The target is a chitin-binding type-2 domain-containing protein from a decapod crustacean.

Target sequence: MKWSIVLVAVSLAVASGQTGKQCAADISAKCPPPGIGTEPVFFEVPEHCSQYCECSNGIAWLFVCARGTLWDTWIEECIADYLVDCGSRPNP

Starting antibody Fv: VH: QVQLVQSGAEVKKPGASVKVSCKGSGYTFTDYFMHWVRQAPGQRLEWIGEIRPSRGKAKYNQKFKGRVTLTVDISASTAYMELSSLRSEDTAVYYCARFDVDLDGGFRVDIWGQGTLVTVSS VL: DVVMTQSPLSLPVTPGEPASISCRSSQSLSPDKGGYRLNWYLQKPGQSPQLLIYGASNRFSGVPDRFSGSGSGTDFTLKISRVEAEDVGVYYCMQLNKPPATFGQGTKVEIK

In silico complex, binder last:
């Protein structure tokens, strides 16, 4: 099974991505208003390469990539950590 | 067999627009990004942008901001690049190319279309 | 933009001799674990580019083992251990680390 299938969103409700926490308020302020747009909106977490924010109903929610994966800002997915350039984002 | 087949050569006047098509076959079109790259005569390859068909989301080289639009028709497994306000320096061969992230360790732009010559002249 | 600088720009070779092409980036391309977003392409006369090397050092399927890639950080090298007549064309490095994707100027390899 090729990596290209990983570009499809992970479907499990108990996937390690969901935290139940909100991202910083300045990130949430960038989310589109509820009911606007059909495409997912994501933001990086400046303090953690393994984390990202996803907008839902005007609020940015915090997600954590599964173990061994990091958030890639170009393709907007958690992919194998050795493929990701974190840039200025720490990987603590 | 994976193929990208592009539309034929175009001759345009300055100020016109051109729309190049790129039909993918032999693979699941929505599993891969499509990149667009051009090569003016004697010049290096230049990235125009990319589109993710599953989301319809495009990203552009800022050099082309406001003049290029990338779209897809998923039902036809076809990507389109439209370039407006053409200038003589836009004369180039335009390529589409498939992008893949491989578990074997790489970001691969692996399959390229045959190229479409766009000539902009008075 | 990340600037990719190739040298030499022209490389006449005798068949059977080695060839080496350098590509330098203006910014580091290195993830910590070496999965670099640097690719090498060959564009034969009248053809579209074809992928030779991805991730700095991985040969693409069907590419002969006389081609090898290496490097890290800002400095990358493509080597051809024994140049054959079918290897003539223009070689490009490409980075996919930071948008926009950028290419080197090309290195024209030709038989002398």
């Amino acid at each position: 099974m090729k990596w290209s299938i990983v570009l499809v969103a992970v479907s499990l409700a108990v996937a390690s991505g969901q935290t139940g926490k909100q991202c910083a308020a300045d990130i949430s302020a960038k989310c589109p208003p509820p009911g606007i747009g059909t495409e997912p909106v994501f933001f990086e977490v400046p303090e953690h390469c393994s984390q990202y924010c996803e907008c839902s109903n005007g609020i940015a929610w915090l997600f954590v990539c599964a173990r061994g994966t990091l958030w890639d800002t170009w393709i907007e997915e958690c992919i194998a950590d050795y493929l990701v350039d974190c840039g200025s984002r720490p990987n603590p | 067999q994976v193929q990208l087949v592009q539309s034929g050569a175009e001759v345009k006047k300055p100020g016109a627009s051109v729309k190049v098509s790129c039909k993918g076959s032999g693979y699941t079109f929505t599993d891969y990004f499509m990149h667009w790259v051009r090569q003016a005569p004697g010049q290096r390859l230049e990235w125009i942008g990319e589109i993710r068909p599953s989301r319809g989301k495009a990203k552009y080289n800022q050099k082309f901001k406001g003049r290029v639009t990338l779209t897809v028709d998923i039902s036809a497994s076809t990507a389109y690049m439209e370039l407006s306000s053409l200038r003589s320096e836009d004369t180039a061969v335009y390529y589409c190319a498939r992008f893949d992230v491989d578990l074997d360790g790489g970001f691969r732009v692996d399959i390229w279309g045959q190229g479409t010559l766009v000539t902009v002249s008075s | 933009d990340v600037v990719m600088t190739q040298s030499p720009l022209s490389l006449p070779v005798t068949p059977g001799e080695p060839a080496s092409i350098s590509c330098r980036s203006s910014q580091s391309l290195s993830p910590d674990k070496g999965g670099y977003r640097l690719n090498w392409y060959l564009q034969k006369p009248g053809q579209s580019p074809q992928l030779l090397i991805y991730g700095a050092s991985n040969r693409f399927s069907g590419v002969p083992d006389r081609f090898s890639g290496s490097g890290s950080g800002t400095d990358f090298t493509l080597k051809i251990s024994r140049v054959e007549a079918e290897d003539v064309g223009v070689y490009y490095c490409m980075q996919l680390n930071k948008p926009p994707a950028t290419f080197g100027q090309g290195t024209k390899v030709e038989i002398k």

The site combines hydrophobic Trp74, Ile75, Leu83 and Val84 with acidic Asp72, Glu76, Glu77 and Asp85, plus the target's N-terminal stretch. Binder residues are marked heavy or light, and all others belong to the target. Numbering is sequential along each chain. Nothing here has been made or measured: structures and outcomes alike are computed. Each mutant builds on the incumbent, the best design so far.

## Mutant 1

Does the mutant with heavy R55Y, heavy L103M and light P31I bind worse than the start?

Prediction: No, far better, and all three swaps stay. Light Ile31 spreads across Leu83, Val84 and Asp85, where proline reaches only Val84. Heavy Tyr55 trades a Glu77 salt bridge for packing against Pro40. Heavy Met103 leaves Trp3 for Thr69 and Ala80, and its backbone hydrogen-bonds to Tyr82. Broader nonpolar packing plausibly helps, though no swap is isolated.

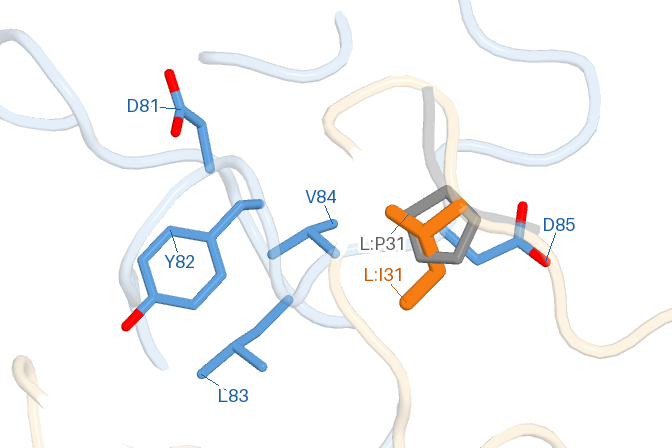
Light P31I beside Leu83, Val84 and Asp85, with the old side chain gray, the new orange and target residues blue. Throughout, dashed lines are the polar contacts of just the one model drawn; the text goes by what most predictions agree on, which may be fewer bonds.

## Mutant 2

Are heavy R52D, G105W and R108Y deleterious to binding?

Prediction: Yes, severely, and no reliable pose emerges. In the incumbent, heavy Arg52 pairs with Glu77 and hydrogen-bonds to the Ile75 backbone, while the other two positions lack steady contacts. Aspartate probably turns attraction into repulsion.

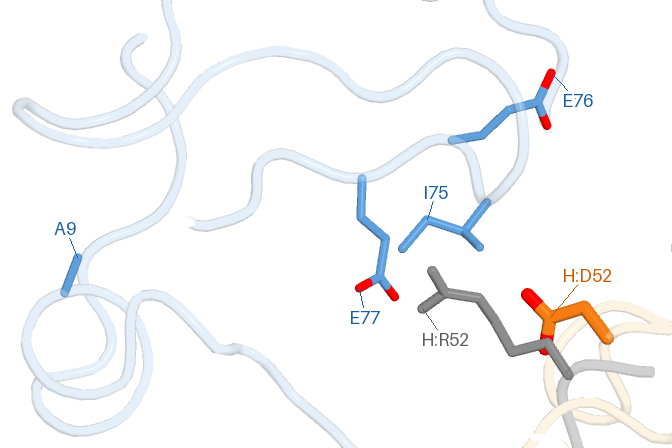
Heavy R52D with Ile75, Glu76 and Glu77.

## Mutant 3

Are heavy M103Y, light I31N and light K33D bad news for binding?

Prediction: Yes, binding suffers badly, and the pose is uncertain. Polar asparagine may poorly replace isoleucine against Leu83 and Val84, and light Asp33 puts an acid where lysine lies against Asp81.

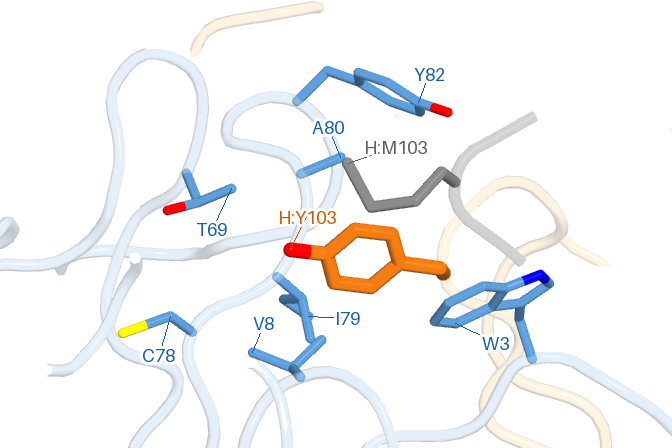
Heavy M103Y with Thr69, Ala80 and Tyr82.

## Mutant 4

Would light R37I, P99L and P100L make the antibody bind any differently?

Prediction: Yes, far more weakly, with no dependable pose. Isoleucine cannot reproduce the Asp72 salt bridge or Leu83 backbone hydrogen bond of light Arg37. Replacing both prolines near Trp74 may also loosen their loop.

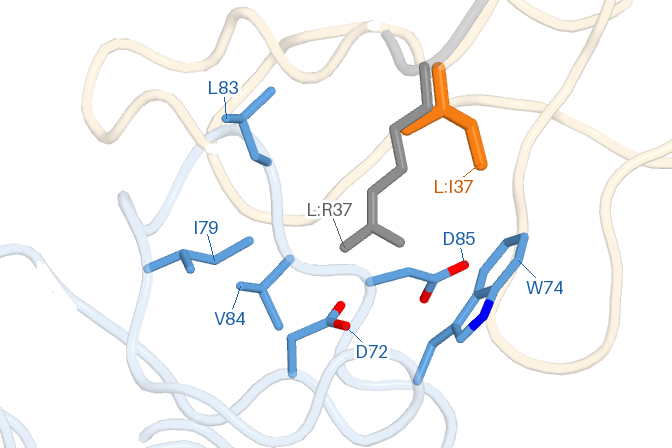
Light R37I laid onto the incumbent's pose, with Asp72 and Leu83.

## Mutant 5

Is the light N97K mutant worse at binding than the incumbent?

Prediction: No, it is better, and becomes the incumbent. A hydrogen bond to Asp85 gives way to packing against it, and the positive charge probably suits this acid. Heavy Glu50, heavy Phe99 and heavy Phe107 gain packing around Trp74 and Ile75, although heavy Trp47 leaves Trp74 and heavy Phe107 leaves Ile79 and Leu83.

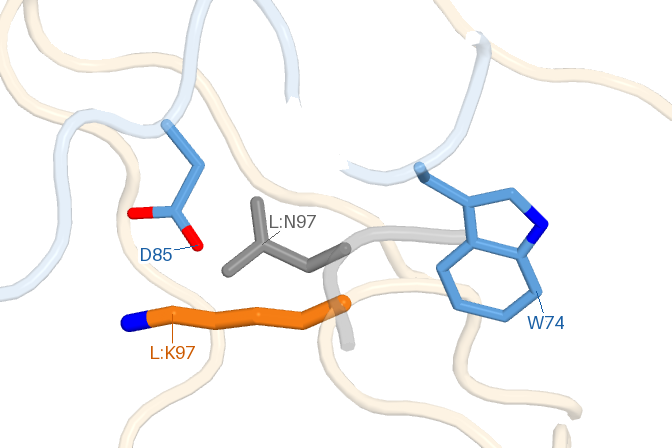
Light N97K with Trp74 and Asp85.

## Mutant 6

Are heavy D31L, heavy K57N and light I31M deleterious?

Prediction: Yes, binding weakens. Heavy Asn57 still touches Glu39 but loses the Glu76 salt bridge and Pro40 backbone hydrogen bond. Heavy Leu31 loses a backbone bond to Ser4, and light Met31 misses Leu83. Any of these losses could contribute.

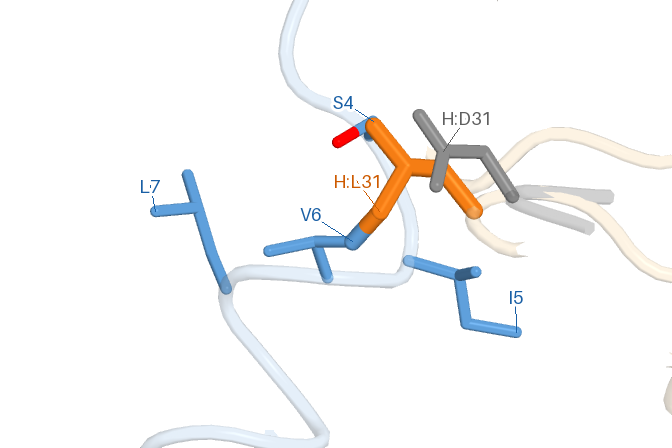
Heavy D31L with Ser4, Val6 and Leu7.

## Mutant 7

Do heavy D100G, light D32S and light P99K spell trouble for binding?

Prediction: No, binding rises, and all three carry forward. Light Ser32 removes a negative charge beside Asp85, plausibly easing repulsion, and adds a backbone hydrogen bond with Val84. Light Lys99 keeps proline's Trp74 packing and bonds to that residue's backbone, as heavy Lys59 stops doing so. Heavy Gly100 gives up only a glancing Trp3 contact.

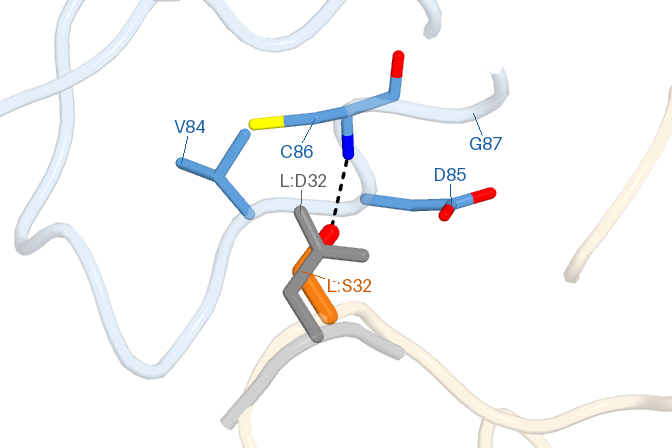
Light D32S with Val84, Asp85 and Cys86.

## Mutant 8

Would heavy R108G, light R37K and light K99M change binding?

Prediction: Yes, it is far weaker, with no trustworthy pose. Light Lys37 keeps the charge but may not span Asp72 and the Leu83 backbone as arginine does. Methionine cannot supply lysine's hydrogen bond to Trp74. Heavy Arg108 has no steady contact to lose.

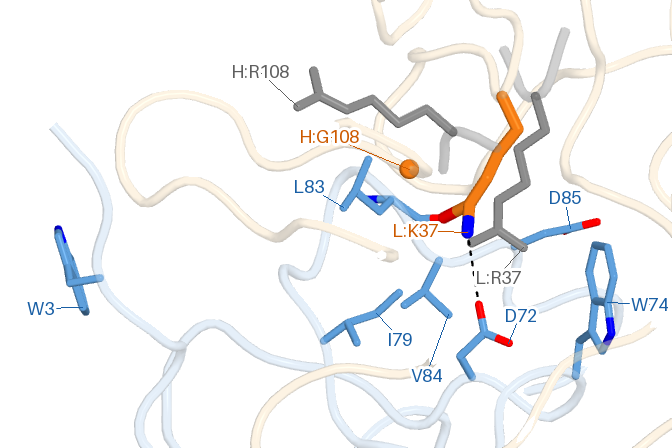
Light R37K and heavy R108G with Trp3, Asp72 and Leu83.

## Mutant 9

Is the mutant with heavy M103P, light I31E and light S32K a worse binder?

Prediction: Yes, far worse. Light Glu31 abandons Leu83 and Val84 and brings like charge beside Asp85, a likely penalty. Light Lys32 loses serine's bonds to Val84 and Cys86. Heavy Pro103 retains the backbone bond to Tyr82.

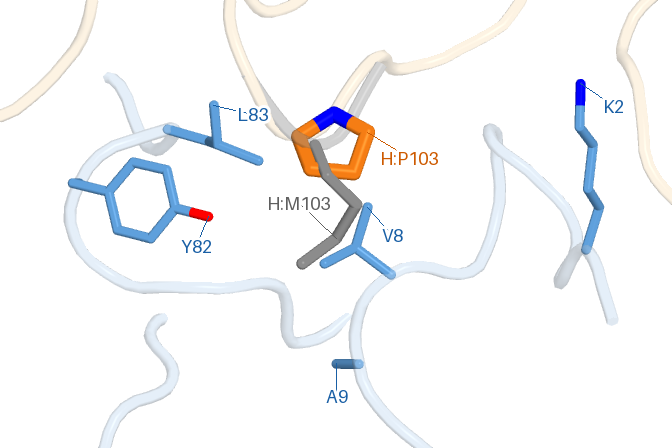
Heavy M103P with Tyr82 and Leu83.

## Mutant 10

Are heavy F107I, light S30D and light K97V harmful to binding?

Prediction: Yes, very. Heavy Ile107 keeps Ile75 but loses Trp74, and light Val97 forfeits the salt bridge that lysine now makes with Asp85. Light Asp30, like serine, only grazes Asp85. The missing ring and positive charge may both matter.

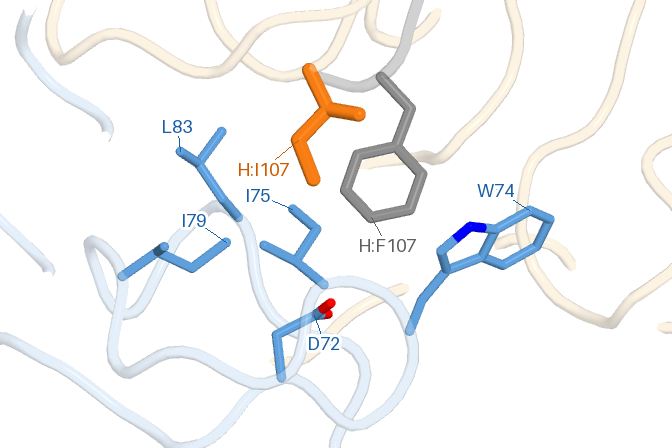
Heavy F107I with Trp74 and Ile75.

## Mutant 11

Are heavy D31W, heavy F99M and light K97Y bad news?

Prediction: Yes, binding drops sharply. Heavy Met99 only skims Trp74 and Ile75, which phenylalanine packs against. Heavy Trp31 exchanges backbone bonds with Ser4 and Ile5 for Ala9 packing. Light Tyr97 hydrogen-bonds to Asp85, perhaps a poor substitute for a charge pair.

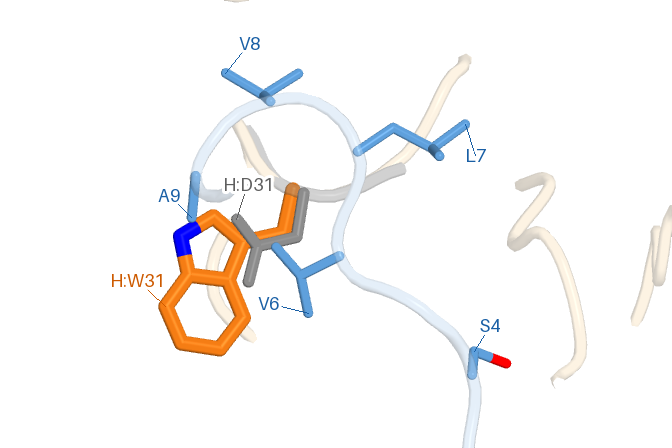
Heavy D31W with Ser4 and Ala9.

## Mutant 12

Would heavy M103L, light I31P and light K99R alter binding?

Prediction: Yes, it is weaker. Heavy Leu103 and light Arg99 preserve their predecessors' contacts, but light Pro31 loses Leu83 and Val84, and light Ser32 loses its Val84 backbone bond. That makes proline a plausible culprit.

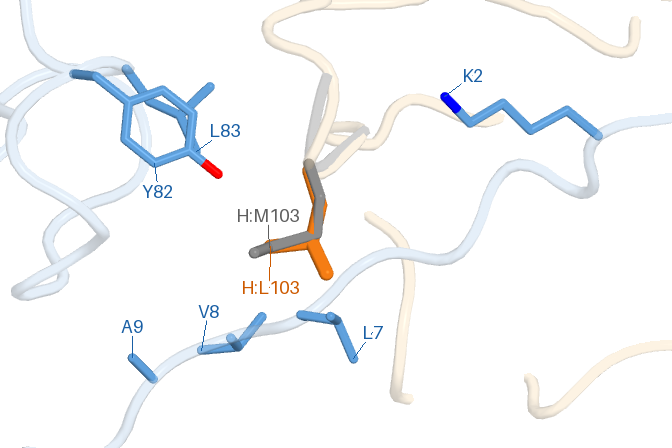
Heavy M103L with Tyr82 and Leu83.

## Mutant 13

Does the mutant with light I31T, L96K and K98P bind worse than the incumbent?

Prediction: Yes, far worse, and its placement is unresolved. Lysine puts a charge where leucine packs against Trp74, threonine offers Leu83 and Val84 less nonpolar surface, and proline may distort its loop.

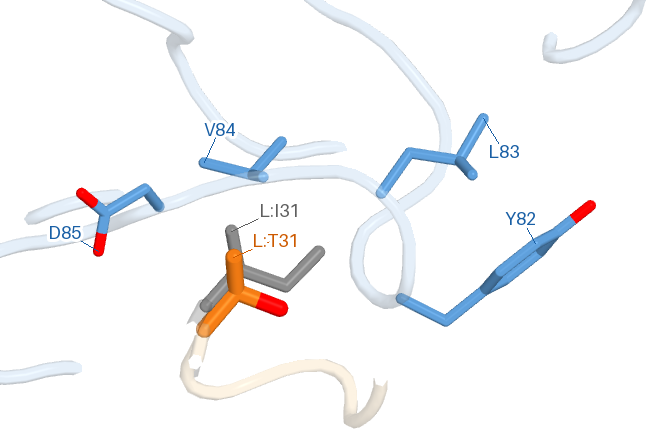
Light I31T laid onto the incumbent's pose, with Leu83, Val84 and Asp85.

## Mutant 14

Are heavy F99A, heavy V101Q and light L96M deleterious?

Prediction: Yes, strongly. Heavy Ala99 loses Trp74 and Ile75, heavy Gln101 loses Ile5 and Ile75, and the pose shifts, although light Met96 still meets Trp74. Small or polar replacements seem unable to cover this hydrophobic patch.

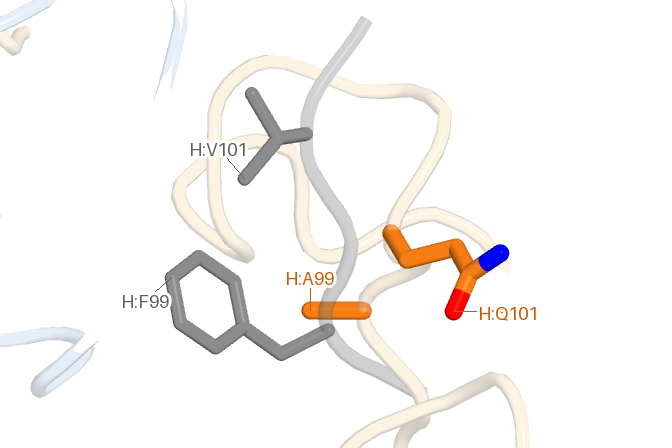
Heavy V101Q and F99A, with the old binder laid onto the new pose and no target residue near enough to draw.

## Mutant 15

Is light K99R bad news for binding?

Prediction: No, it is about neutral, and the incumbent stays. Arginine matches lysine's packing and hydrogen bond at Trp74. This suggests that mutant 12 suffers from its other two swaps.

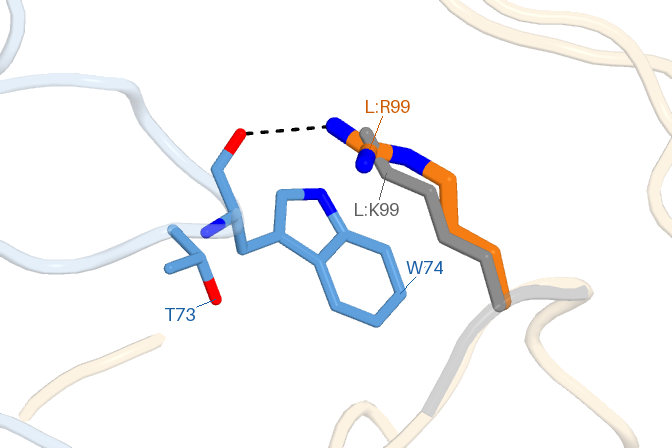
Light K99R with Thr73 and Trp74.

## Mutant 16

Would heavy M103L, light I31P and light K97G leave binding any different?

Prediction: Yes, far weaker. Light Gly97 loses the Asp85 salt bridge, light Pro31 loses Leu83 and Val84, and heavy Leu103 trades Tyr82 for Leu12. The drop exceeds that of mutant 12, which shares two swaps, suggesting that light Lys97 matters.

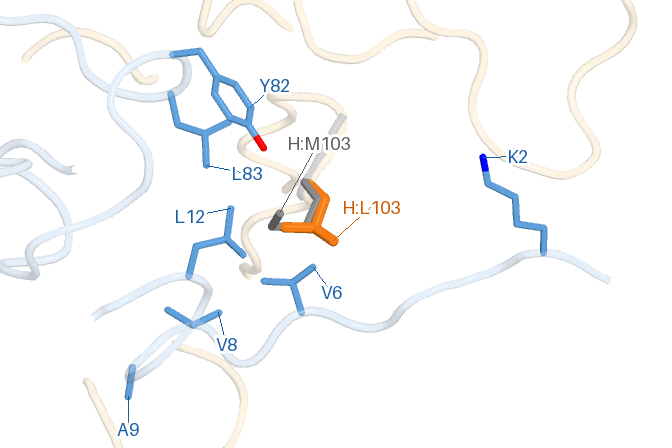
Heavy M103L with Leu12 and Tyr82.

## Mutant 17

Is the mutant with heavy K57H, D102H and D110A worse at binding?

Prediction: Yes, much worse, without a convincing pose. Shorter, mostly neutral histidine is unlikely to keep lysine's Glu76 salt bridge. The two aspartates make little or no target contact, so contacts cannot explain any part they play.

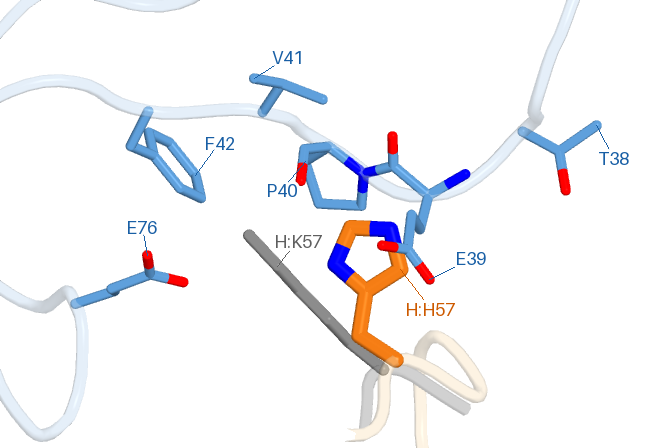
Heavy K57H laid onto the incumbent's pose, with Glu39, Pro40 and Glu76.

## Mutant 18

Are heavy Y32F, E50R and G106R detrimental to binding?

Prediction: Yes, greatly. Heavy Phe32 lacks the hydroxyl that bonds to the Trp3 backbone, heavy Arg50 leaves Trp74 for the Ile75 backbone, and heavy Arg106 finds no steady partner. The pose shifts, costing contacts with Glu39 and Pro40.

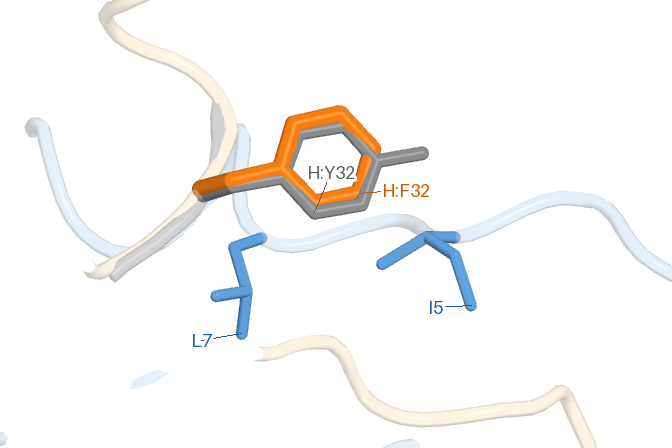
Heavy Y32F with Ile5 and Leu7, the old binder laid onto the new pose.

## What the predictions favor

The best design is mutant 7, predicted to bind far better than the start. It carries heavy R55Y, D100G and L103M, and light P31I, D32S, N97K and P99K.

Final sequences: VH: QVQLVQSGAEVKKPGASVKVSCKGSGYTFTDYFMHWVRQAPGQRLEWIGEIRPSYGKAKYNQKFKGRVTLTVDISASTAYMELSSLRSEDTAVYYCARFGVDMDGGFRVDIWGQGTLVTVSS VL: DVVMTQSPLSLPVTPGEPASISCRSSQSLSISKGGYRLNWYLQKPGQSPQLLIYGASNRFSGVPDRFSGSGSGTDFTLKISRVEAEDVGVYYCMQLKKKPATFGQGTKVEIK

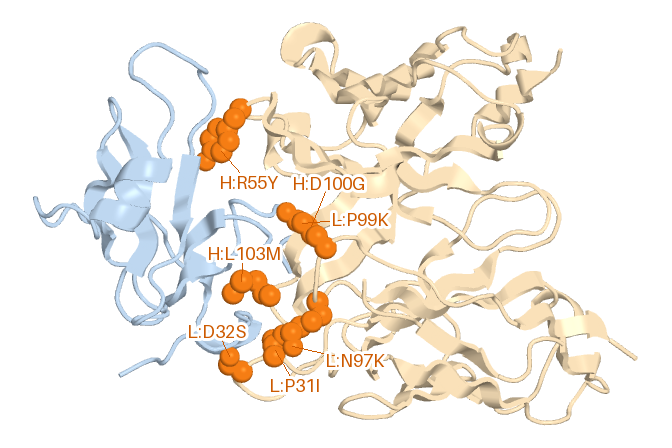
The final complex, target pale blue and binder pale orange, with side chains changed from the start as orange spheres.

The predictions favor a hydrophobic cover for Trp74 and Ile75: aromatic rings at heavy 99 and 107, and aliphatic side chains at heavy 101 and light 96. Heavy Glu50 and either lysine or arginine at light 99 add hydrogen bonds to Trp74. Along Leu83 to Cys86, they favor light Ile31 followed by small, neutral light Ser32.

Around this core, they favor positive charges paired with particular acids: heavy Arg52 with Glu77, heavy Lys57 with Glu76, light Arg37 with Asp72 and light Lys97 with Asp85. Only the last is supported by a lone swap.

They argue against acids near Asp85 or Glu77, smaller or polar residues in the core, and positive charge that displaces a working contact.